# Fitting a Nanobody to an HTH HARE-Type Domain

The binder covers a mixed surface on its target: a greasy strip along the helices, acidic groups beside it, and an exposed arginine at one edge. The target is the HTH HARE-type domain-containing protein from Nocardioides, and the binder is a nanobody. All structures and all effects on binding described here are computed by a prediction model, not measured in a laboratory.

Target sequence: MPMPPPNPTTDGRSDPQTRHEVQQVVRALREEGPAPVTRLEEVLGARFWDDGRFEHAVAVALTEGLVRRGTDGALASS

Starting nanobody sequence: QVQLVESGGGLVQAGGSLRLSCAASGSIENADLTGWYRQAPGKQRELVAAIVIGLRPVYADSVKGRFTLSRDNAKNTVYLQMNSLKPEDTAVYYCNVNIGTQYWGQGTQVTVSS

Backbone model:
């Protein structure tokens, strides 16, 4: 069922790695509060993630409405 | 308030190329996210490529090296250059822009035949 954004209630064809990574991003922001992306990279050790996985997780989190970007440019959990 | 119009989809043979365009009715320069998702029948919509402000462009593993995302801010347009197309790239491709609110295009069909 295509709905924008991606439907989190789909039939279990979700990528478990992506779900885990997105949850880590959201949890980090809940614990940190609003933070610039550079702080989020530090907290999550993004440099140790496989190439592109952190960026992918942030993109998915934004698309799913789990993370937002404020007018000051900081990311925050929704 | 922002309208997104995709174009450039179609039928193409495996190994071929297509260029998708997404024209926005307003500025996308400061969008939090600008990118493309795709959804094949019976599958969950997946991210293909995106520019997240402050981060490097991201691509799905299945398209790295074959697809290139670009943006022309003066034209408020996002492009997806798709090279070396494979049958598994067959899907409806959706433009997605986040400017505090999520905006989606209506999609453009890409069909890659063997």
């Amino acid at each position: 069922m295509p709905m924008p954004p991606p439907n989190p209630t789909t039939d279990g064809r979700s990528d478990p790695q992506t779900r885990h990574e997105v949850q880590q991003v959201v949890r980090a922001l809940r614990e940190e509060g609003p933070a610039p992306v550079t702080r989020l990279e530090e907290v999550l050790g993004a440099r140790f993630w496989d190439d592109g996985r952190f960026e992918h997780a942030v993109a998915v989190a934004l698309t799913e409405g789990l993370v937002r970007r404020g007018t000051d440019g900081a990311l925050a959990s929704s | 308030q922002v309208q997104l119009v995709e174009s450039g989809g179609g039928l193409v043979q495996a190994g071929g190329s297509l260029r998708l365009s997404c024209a926005a009715s307003g500025s996308i320069e400061n969008a939090d996210l600008t990118g493309w998702y795709r959804q094949a029948p019976g599958k969950q919509r997946e991210l293909v490529a995106a520019i997240v402000i402050g981060l490097r462009p991201v691509y799905a593993d299945s398209v790295k090296g074959r697809f290139t995302l670009s943006r022309d801010n003066a034209k408020n347009t996002v492009y997806l250059q798709m090279n070396s197309l494979k049958p598994e790239d067959t899907a409806v491709y959706y433009c997605n822009v986040n400017i505090g609110t999520q905006y989606w295009g209506q999609g453009t069909q890409v069909t890659v035949s063997s």

Residues are numbered sequentially along each chain, so the nanobody numbers follow no antibody scheme. In the starting model, the binder's Leu33, Val52 and Leu55 lie against the target's Val37, Val58, Ala59 and Leu62. The binder's Arg56 faces the target's Asp51 and Glu55, while its Asp32 pairs with the target's Arg69. Each variant below is built on the parent sequence, the best design so far, and a substitution is carried forward only if the variant is predicted to bind better.

## 1. p.Leu33Phe

Here the binder carries p.Leu33Phe, which is predicted to underperform the parent sequence by a wide margin. Leu33, in CDR1, packs against the target's Ala59 and Leu62. The model cannot place Phe33 with confidence. A plausible reason is size: the larger aromatic ring may not fit where leucine does. Leu33 stays.

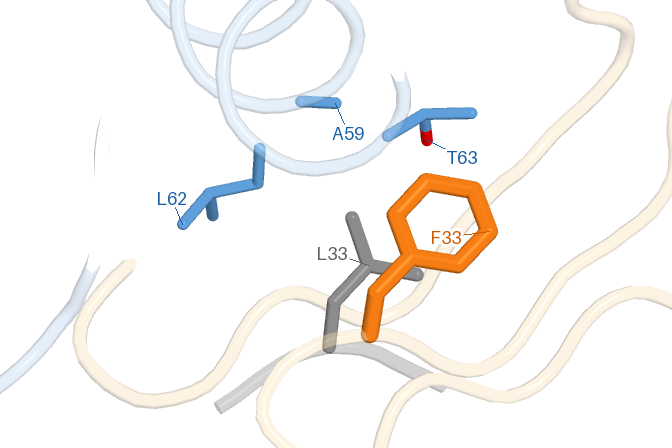
Close-up of p.Leu33Phe near the target's Ala59, Leu62 and Thr63, with the old side chain in gray, the new one in orange and target residues in blue. Here and below, any dashes link polar atoms that lie close in one sampled model; the discussion ignores those that don't recur across predictions.

## 2. p.Val58Asn

When it comes to p.Val58Asn, predicted binding to the target gets better. Val58, in CDR2, only packs on the target's Glu55 and His56. Asn58 keeps that packing and adds hydrogen bonds to the His56 side chain and the Glu55 backbone, although some contacts with the target's Thr63 are lost elsewhere. The likely benefit is a polar side chain among polar neighbors. Asn58 joins the parent sequence.

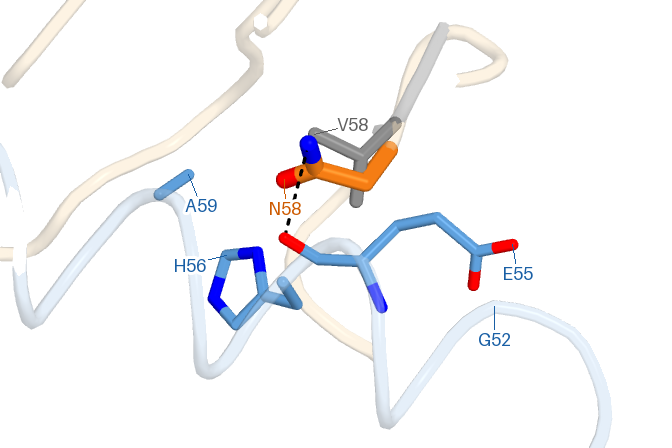
Close-up of p.Val58Asn near the target's Gly52, Glu55, His56 and Ala59.

## 3. p.Asn58Met

With p.Asn58Met introduced, the predicted affinity of the binder for the target falls. Met58 still packs on the target's Glu55 and His56, but both hydrogen bonds made by Asn58 are gone. Elsewhere, the binder's Asp61 loses its salt bridge with the target's Arg53, while its Lys64 gains one with Asp51. The simplest inference is that a purely greasy side chain suits this polar spot less well. Asn58 is retained.

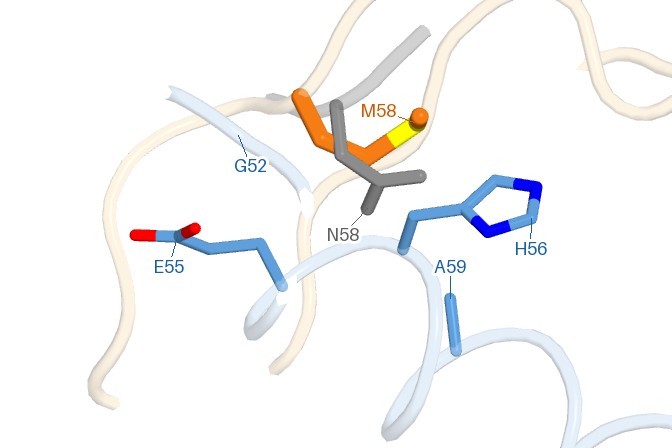
Close-up of p.Asn58Met near the target's Gly52, Glu55, His56 and Ala59.

## 4. p.Val52Tyr

From what the model says, p.Val52Tyr likely diminishes binding, and by a large amount. Val52, in CDR2, packs on the target's Ala59 and Leu62. Tyr52 reaches more of the target, touching Val37, Val58, Leu62, Arg69 and Leu75 and hydrogen bonding to Arg69, yet it no longer packs on Ala59. Added contacts evidently do not guarantee a better prediction; the bulk of tyrosine may disturb a fit that valine allows. Val52 stays.

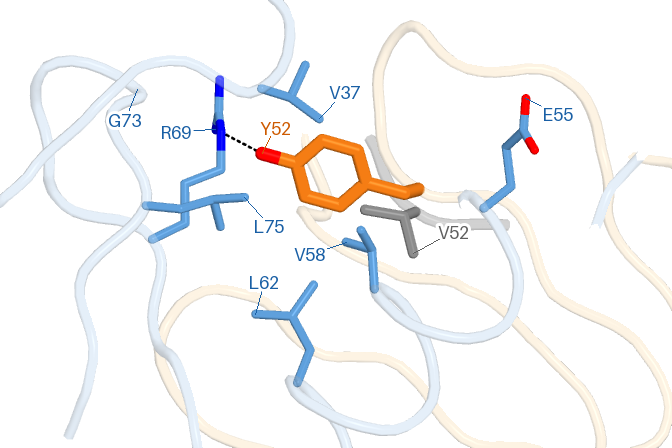
Close-up of p.Val52Tyr near the target's Val37, Glu55, Val58, Leu62, Arg69, Gly73 and Leu75.

## 5. p.Ile53Val and p.Leu55Ile

Against the parent sequence, p.Ile53Val and p.Leu55Ile together are predicted to leave the binder a poorer binder. Both positions are in CDR2. Val53 packs on the target's Arg69, as Ile53 does, and Ile55 packs on Val37, Glu55 and Val58, as Leu55 does. The contacts therefore do not explain the loss, and with both residues changed at once, neither can be singled out. Ile53 and Leu55 remain.

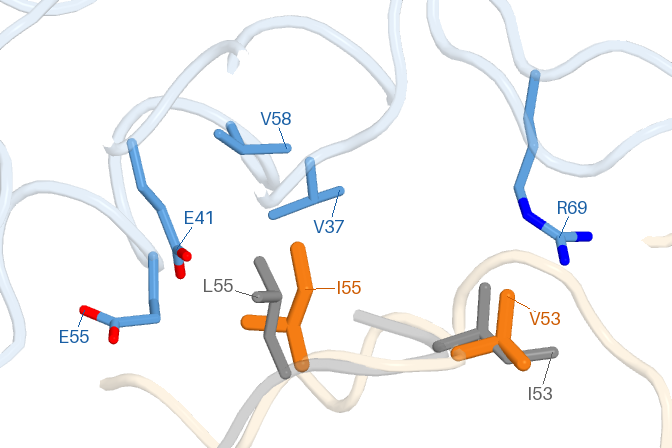
Close-up of p.Ile53Val and p.Leu55Ile near the target's Val37, Glu41, Glu55, Val58 and Arg69.

## 6. p.Arg56Ser

Following p.Arg56Ser, this binder is predicted to bind the target about as strongly as before. Arg56, in CDR2, forms salt bridges with the target's Asp51 and Glu55. Ser56 is short and uncharged, and keeps only a slight contact with Glu55. Two salt bridges disappear at little predicted cost, which suggests that they contribute little overall in this setting. The parent sequence keeps Arg56.

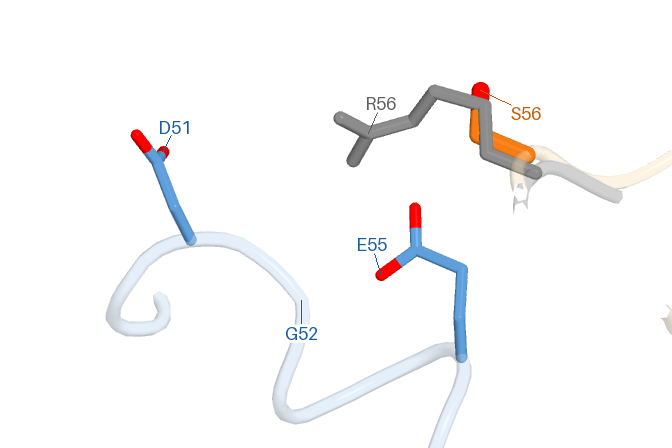
Close-up of p.Arg56Ser near the target's Asp51, Gly52 and Glu55.

## 7. p.Tyr59Leu

Here the binder carries p.Tyr59Leu, which is predicted to underperform the parent sequence. Tyr59, at the end of CDR2, makes only a marginal contact with the target's His56, and Leu59 makes no steady contact at all. Next door, Asn58 loses its hydrogen bond to the Glu55 backbone. Leucine's lack of polarity may suit this edge poorly, though the direct contacts are too slight to settle the matter. Tyr59 stays.

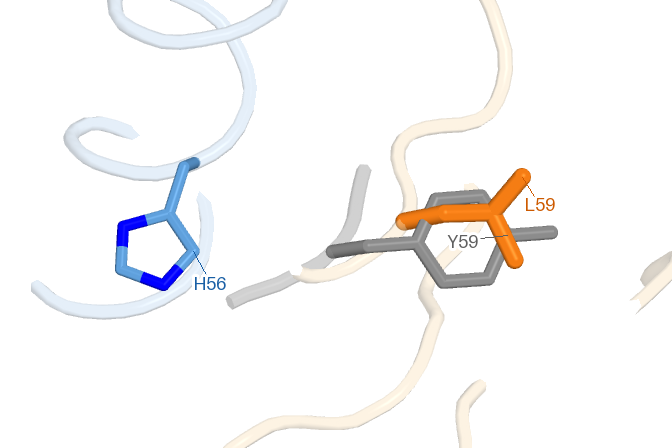
Close-up of p.Tyr59Leu near the target's His56.

## 8. p.Tyr59Ser

When it comes to p.Tyr59Ser, predicted binding to the target stays about where it was. Ser59 grazes the target's His56 much as Tyr59 does, despite being far smaller. The aromatic ring therefore seems to add little here, and a small polar residue is an acceptable stand-in. The parent sequence is unchanged.

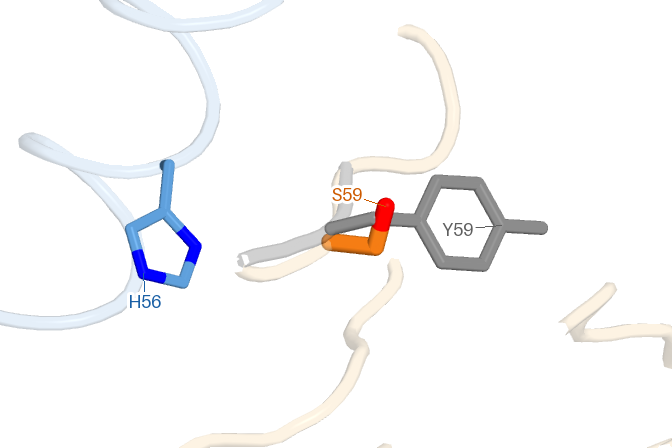
Close-up of p.Tyr59Ser near the target's His56.

## 9. p.Arg56Lys

With p.Arg56Lys introduced, the predicted affinity of the binder for the target rises. Arg56 pairs with both Asp51 and Glu55 of the target; Lys56 keeps the salt bridge with Asp51 and packs on Glu55. Positive charge still suits this acidic patch, but the contacts do not show why lysine should surpass arginine. Lys56 joins the parent sequence.

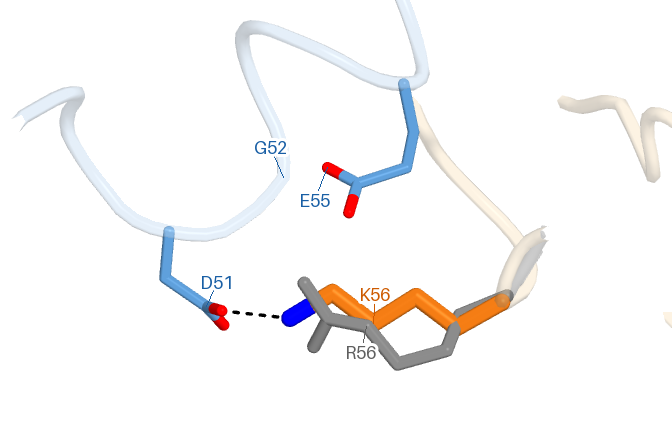
Close-up of p.Arg56Lys near the target's Asp51, Gly52 and Glu55.

## 10. p.Lys56Tyr

From what the model says, p.Lys56Tyr likely diminishes binding, again by a large amount. Tyr56 gives up the salt bridge with the target's Asp51 and retains only a faint contact with Glu55. Lost charge alone is a weak explanation, because uncharged Ser56 roughly matched Arg56 earlier. The bulky aromatic ring is the likelier problem. Lys56 stays.

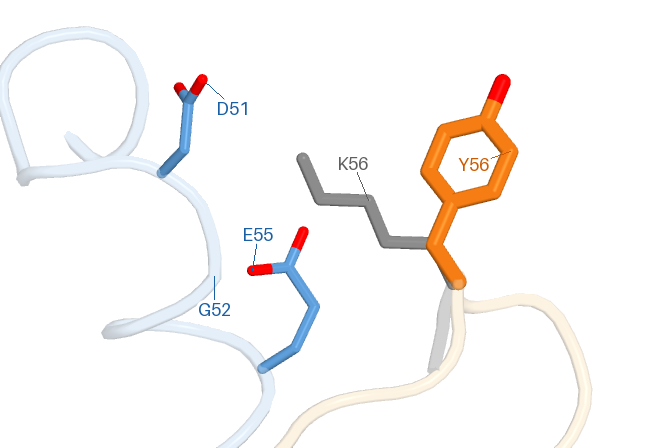
Close-up of p.Lys56Tyr near the target's Asp51, Gly52 and Glu55.

## 11. p.Ile53Asp and p.Tyr59Gln

Against the parent sequence, p.Ile53Asp and p.Tyr59Gln together are predicted to leave the binder essentially unchanged. Ile53 packs on the target's Arg69, whereas Asp53 meets it through a backbone hydrogen bond. Meanwhile, the binder's Asp32 loses its salt bridge with that same arginine. Gln59 lightly touches His56, as Tyr59 does. Gain and loss around Arg69 may offset each other, but the pair cannot be separated. Neither substitution is kept.

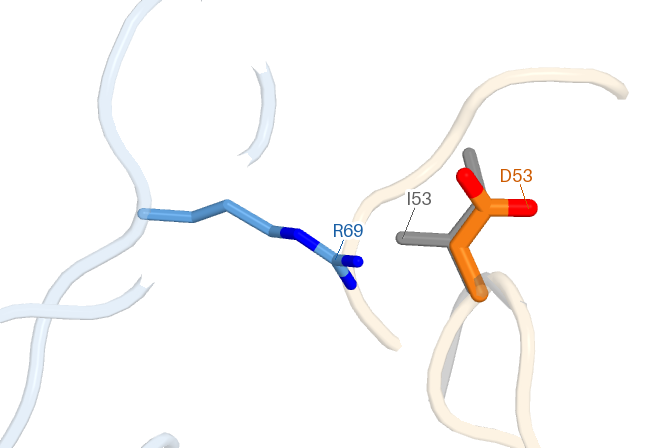
Close-up of p.Ile53Asp near the target's Arg69.

## 12. p.Ile53Lys and p.Asn98Ile

Following p.Ile53Lys and p.Asn98Ile, this binder is predicted to bind the target more strongly. Lys53 replaces packing on the target's Arg69 with a backbone hydrogen bond to it. In CDR3, Asn98 barely meets Leu62, while Ile98 packs on Leu62 and Thr63. Greasy contact at position 98 is a reasonable source of the gain, but the two substitutions arrive together, so the credit stays shared. Both join the parent sequence.

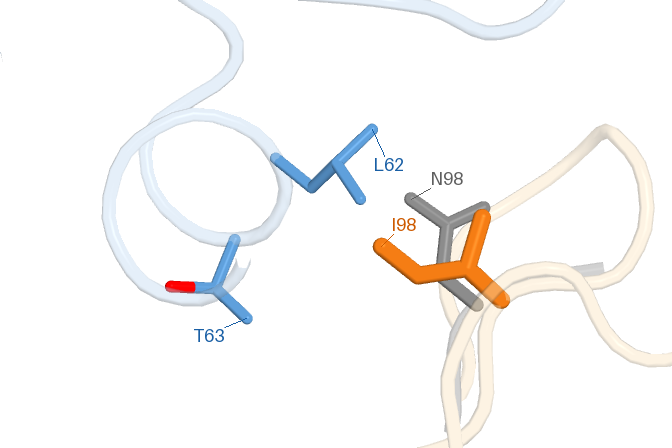
Close-up of p.Asn98Ile near the target's Leu62 and Thr63.

## 13. p.Ile98His

Here the binder carries p.Ile98His, which is predicted to underperform the parent sequence. Ile98 packs on the target's Leu62 and Thr63, but His98 only brushes Leu62. A more polar ring is probably a poor replacement for a compact greasy side chain beside leucine. Ile98 stays.

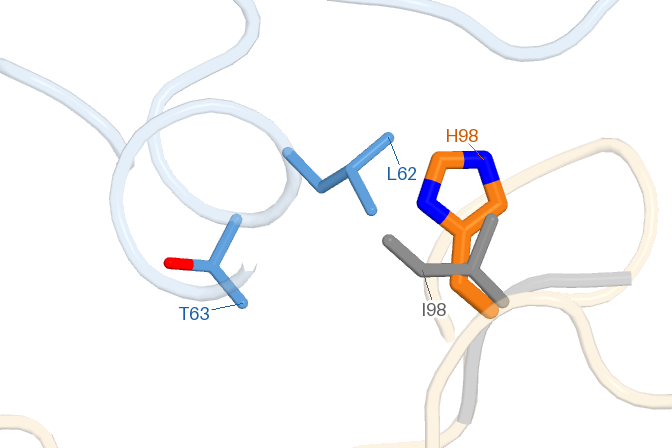
Close-up of p.Ile98His near the target's Leu62 and Thr63.

## 14. p.Lys56Asn

When it comes to p.Lys56Asn, predicted binding to the target stays about where it was. Asn56 lacks the salt bridge that Lys56 makes with Asp51 and has only a light contact with Glu55. As with serine, a smaller uncharged residue appears tolerable, so the charge pairing is not essential. The parent sequence keeps Lys56.

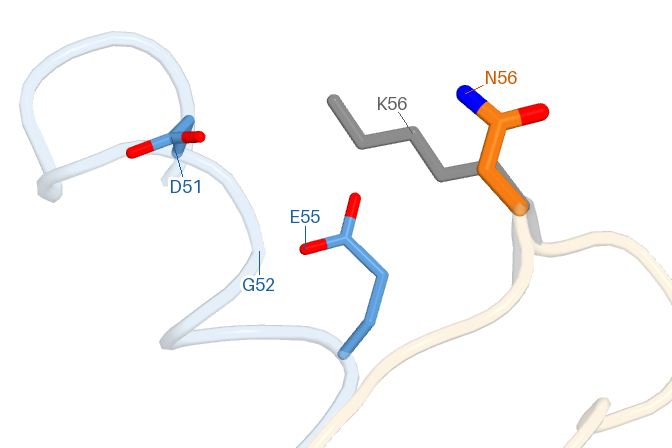
Close-up of p.Lys56Asn near the target's Asp51, Gly52 and Glu55.

## 15. p.Asn58Ser

With p.Asn58Ser introduced, the predicted affinity of the binder for the target holds roughly steady. Ser58 still packs on the target's Glu55 and His56 but makes neither of Asn58's hydrogen bonds. Those bonds thus seem dispensable here; a small polar side chain may be what matters. Asn58 remains in the parent sequence.

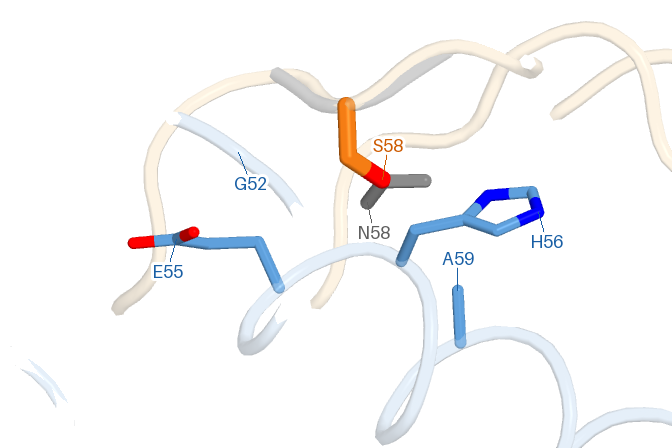
Close-up of p.Asn58Ser near the target's Gly52, Glu55, His56 and Ala59.

## 16. p.Ile98Phe

From what the model says, p.Ile98Phe likely diminishes binding. Phe98 is greasy, like Ile98, but it only skims the target's Leu62 and loses the packing on Thr63. Hydrophobic character alone is apparently not enough, and the size or shape of the aromatic ring may prevent a close fit. Ile98 stays.

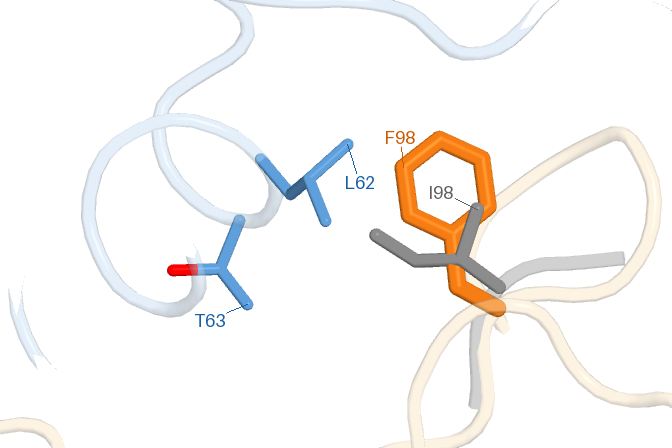
Close-up of p.Ile98Phe near the target's Leu62 and Thr63.

## The final design and what this target wants

The overall best design carries p.Val58Asn, p.Arg56Lys, p.Ile53Lys and p.Asn98Ile, and is predicted to bind far better than the starting nanobody.

Final nanobody sequence: QVQLVESGGGLVQAGGSLRLSCAASGSIENADLTGWYRQAPGKQRELVAAIVKGLKPNYADSVKGRFTLSRDNAKNTVYLQMNSLKPEDTAVYYCNVIIGTQYWGQGTQVTVSS

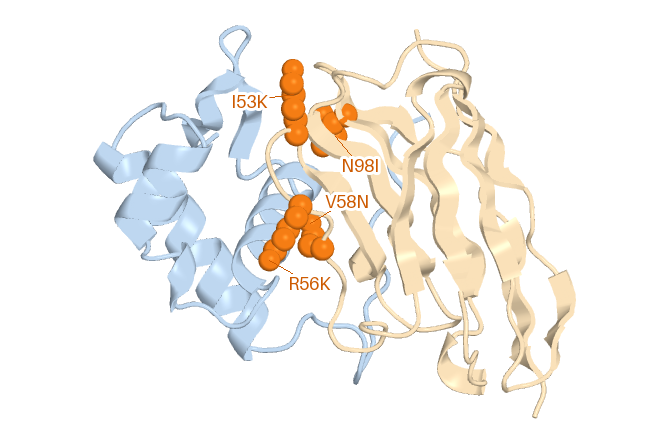
The whole final complex, with the target in pale blue, the binder in pale orange and the side chains that differ from the start as orange spheres.

The predictions favor compact, greasy side chains against the target's helical strip. Leu33 and Val52 sit over Ala59 and Leu62, and an aromatic replacement at either is predicted to be very costly. Leu55 packs along Val37, Phe54 and Val58; exchanging it for isoleucine coincided with a loss, but position 53 changed too. Ile98 suits Leu62 and Thr63 better than histidine or phenylalanine does, while its advantage over asparagine was seen only alongside Lys53.

Beside Glu55 and His56, position 58 favors a small polar residue, asparagine or serine, over valine or methionine. Position 56, facing Asp51 and Glu55, does best with lysine, tolerates small polar residues and should not be tyrosine. At position 59, tyrosine and serine are predicted to be equivalent and leucine worse. Position 53, near Arg69, is less certain, since it never changed alone. Above all, the predictions favor fit over contact count: Tyr52 touched more of the target and still fared far worse.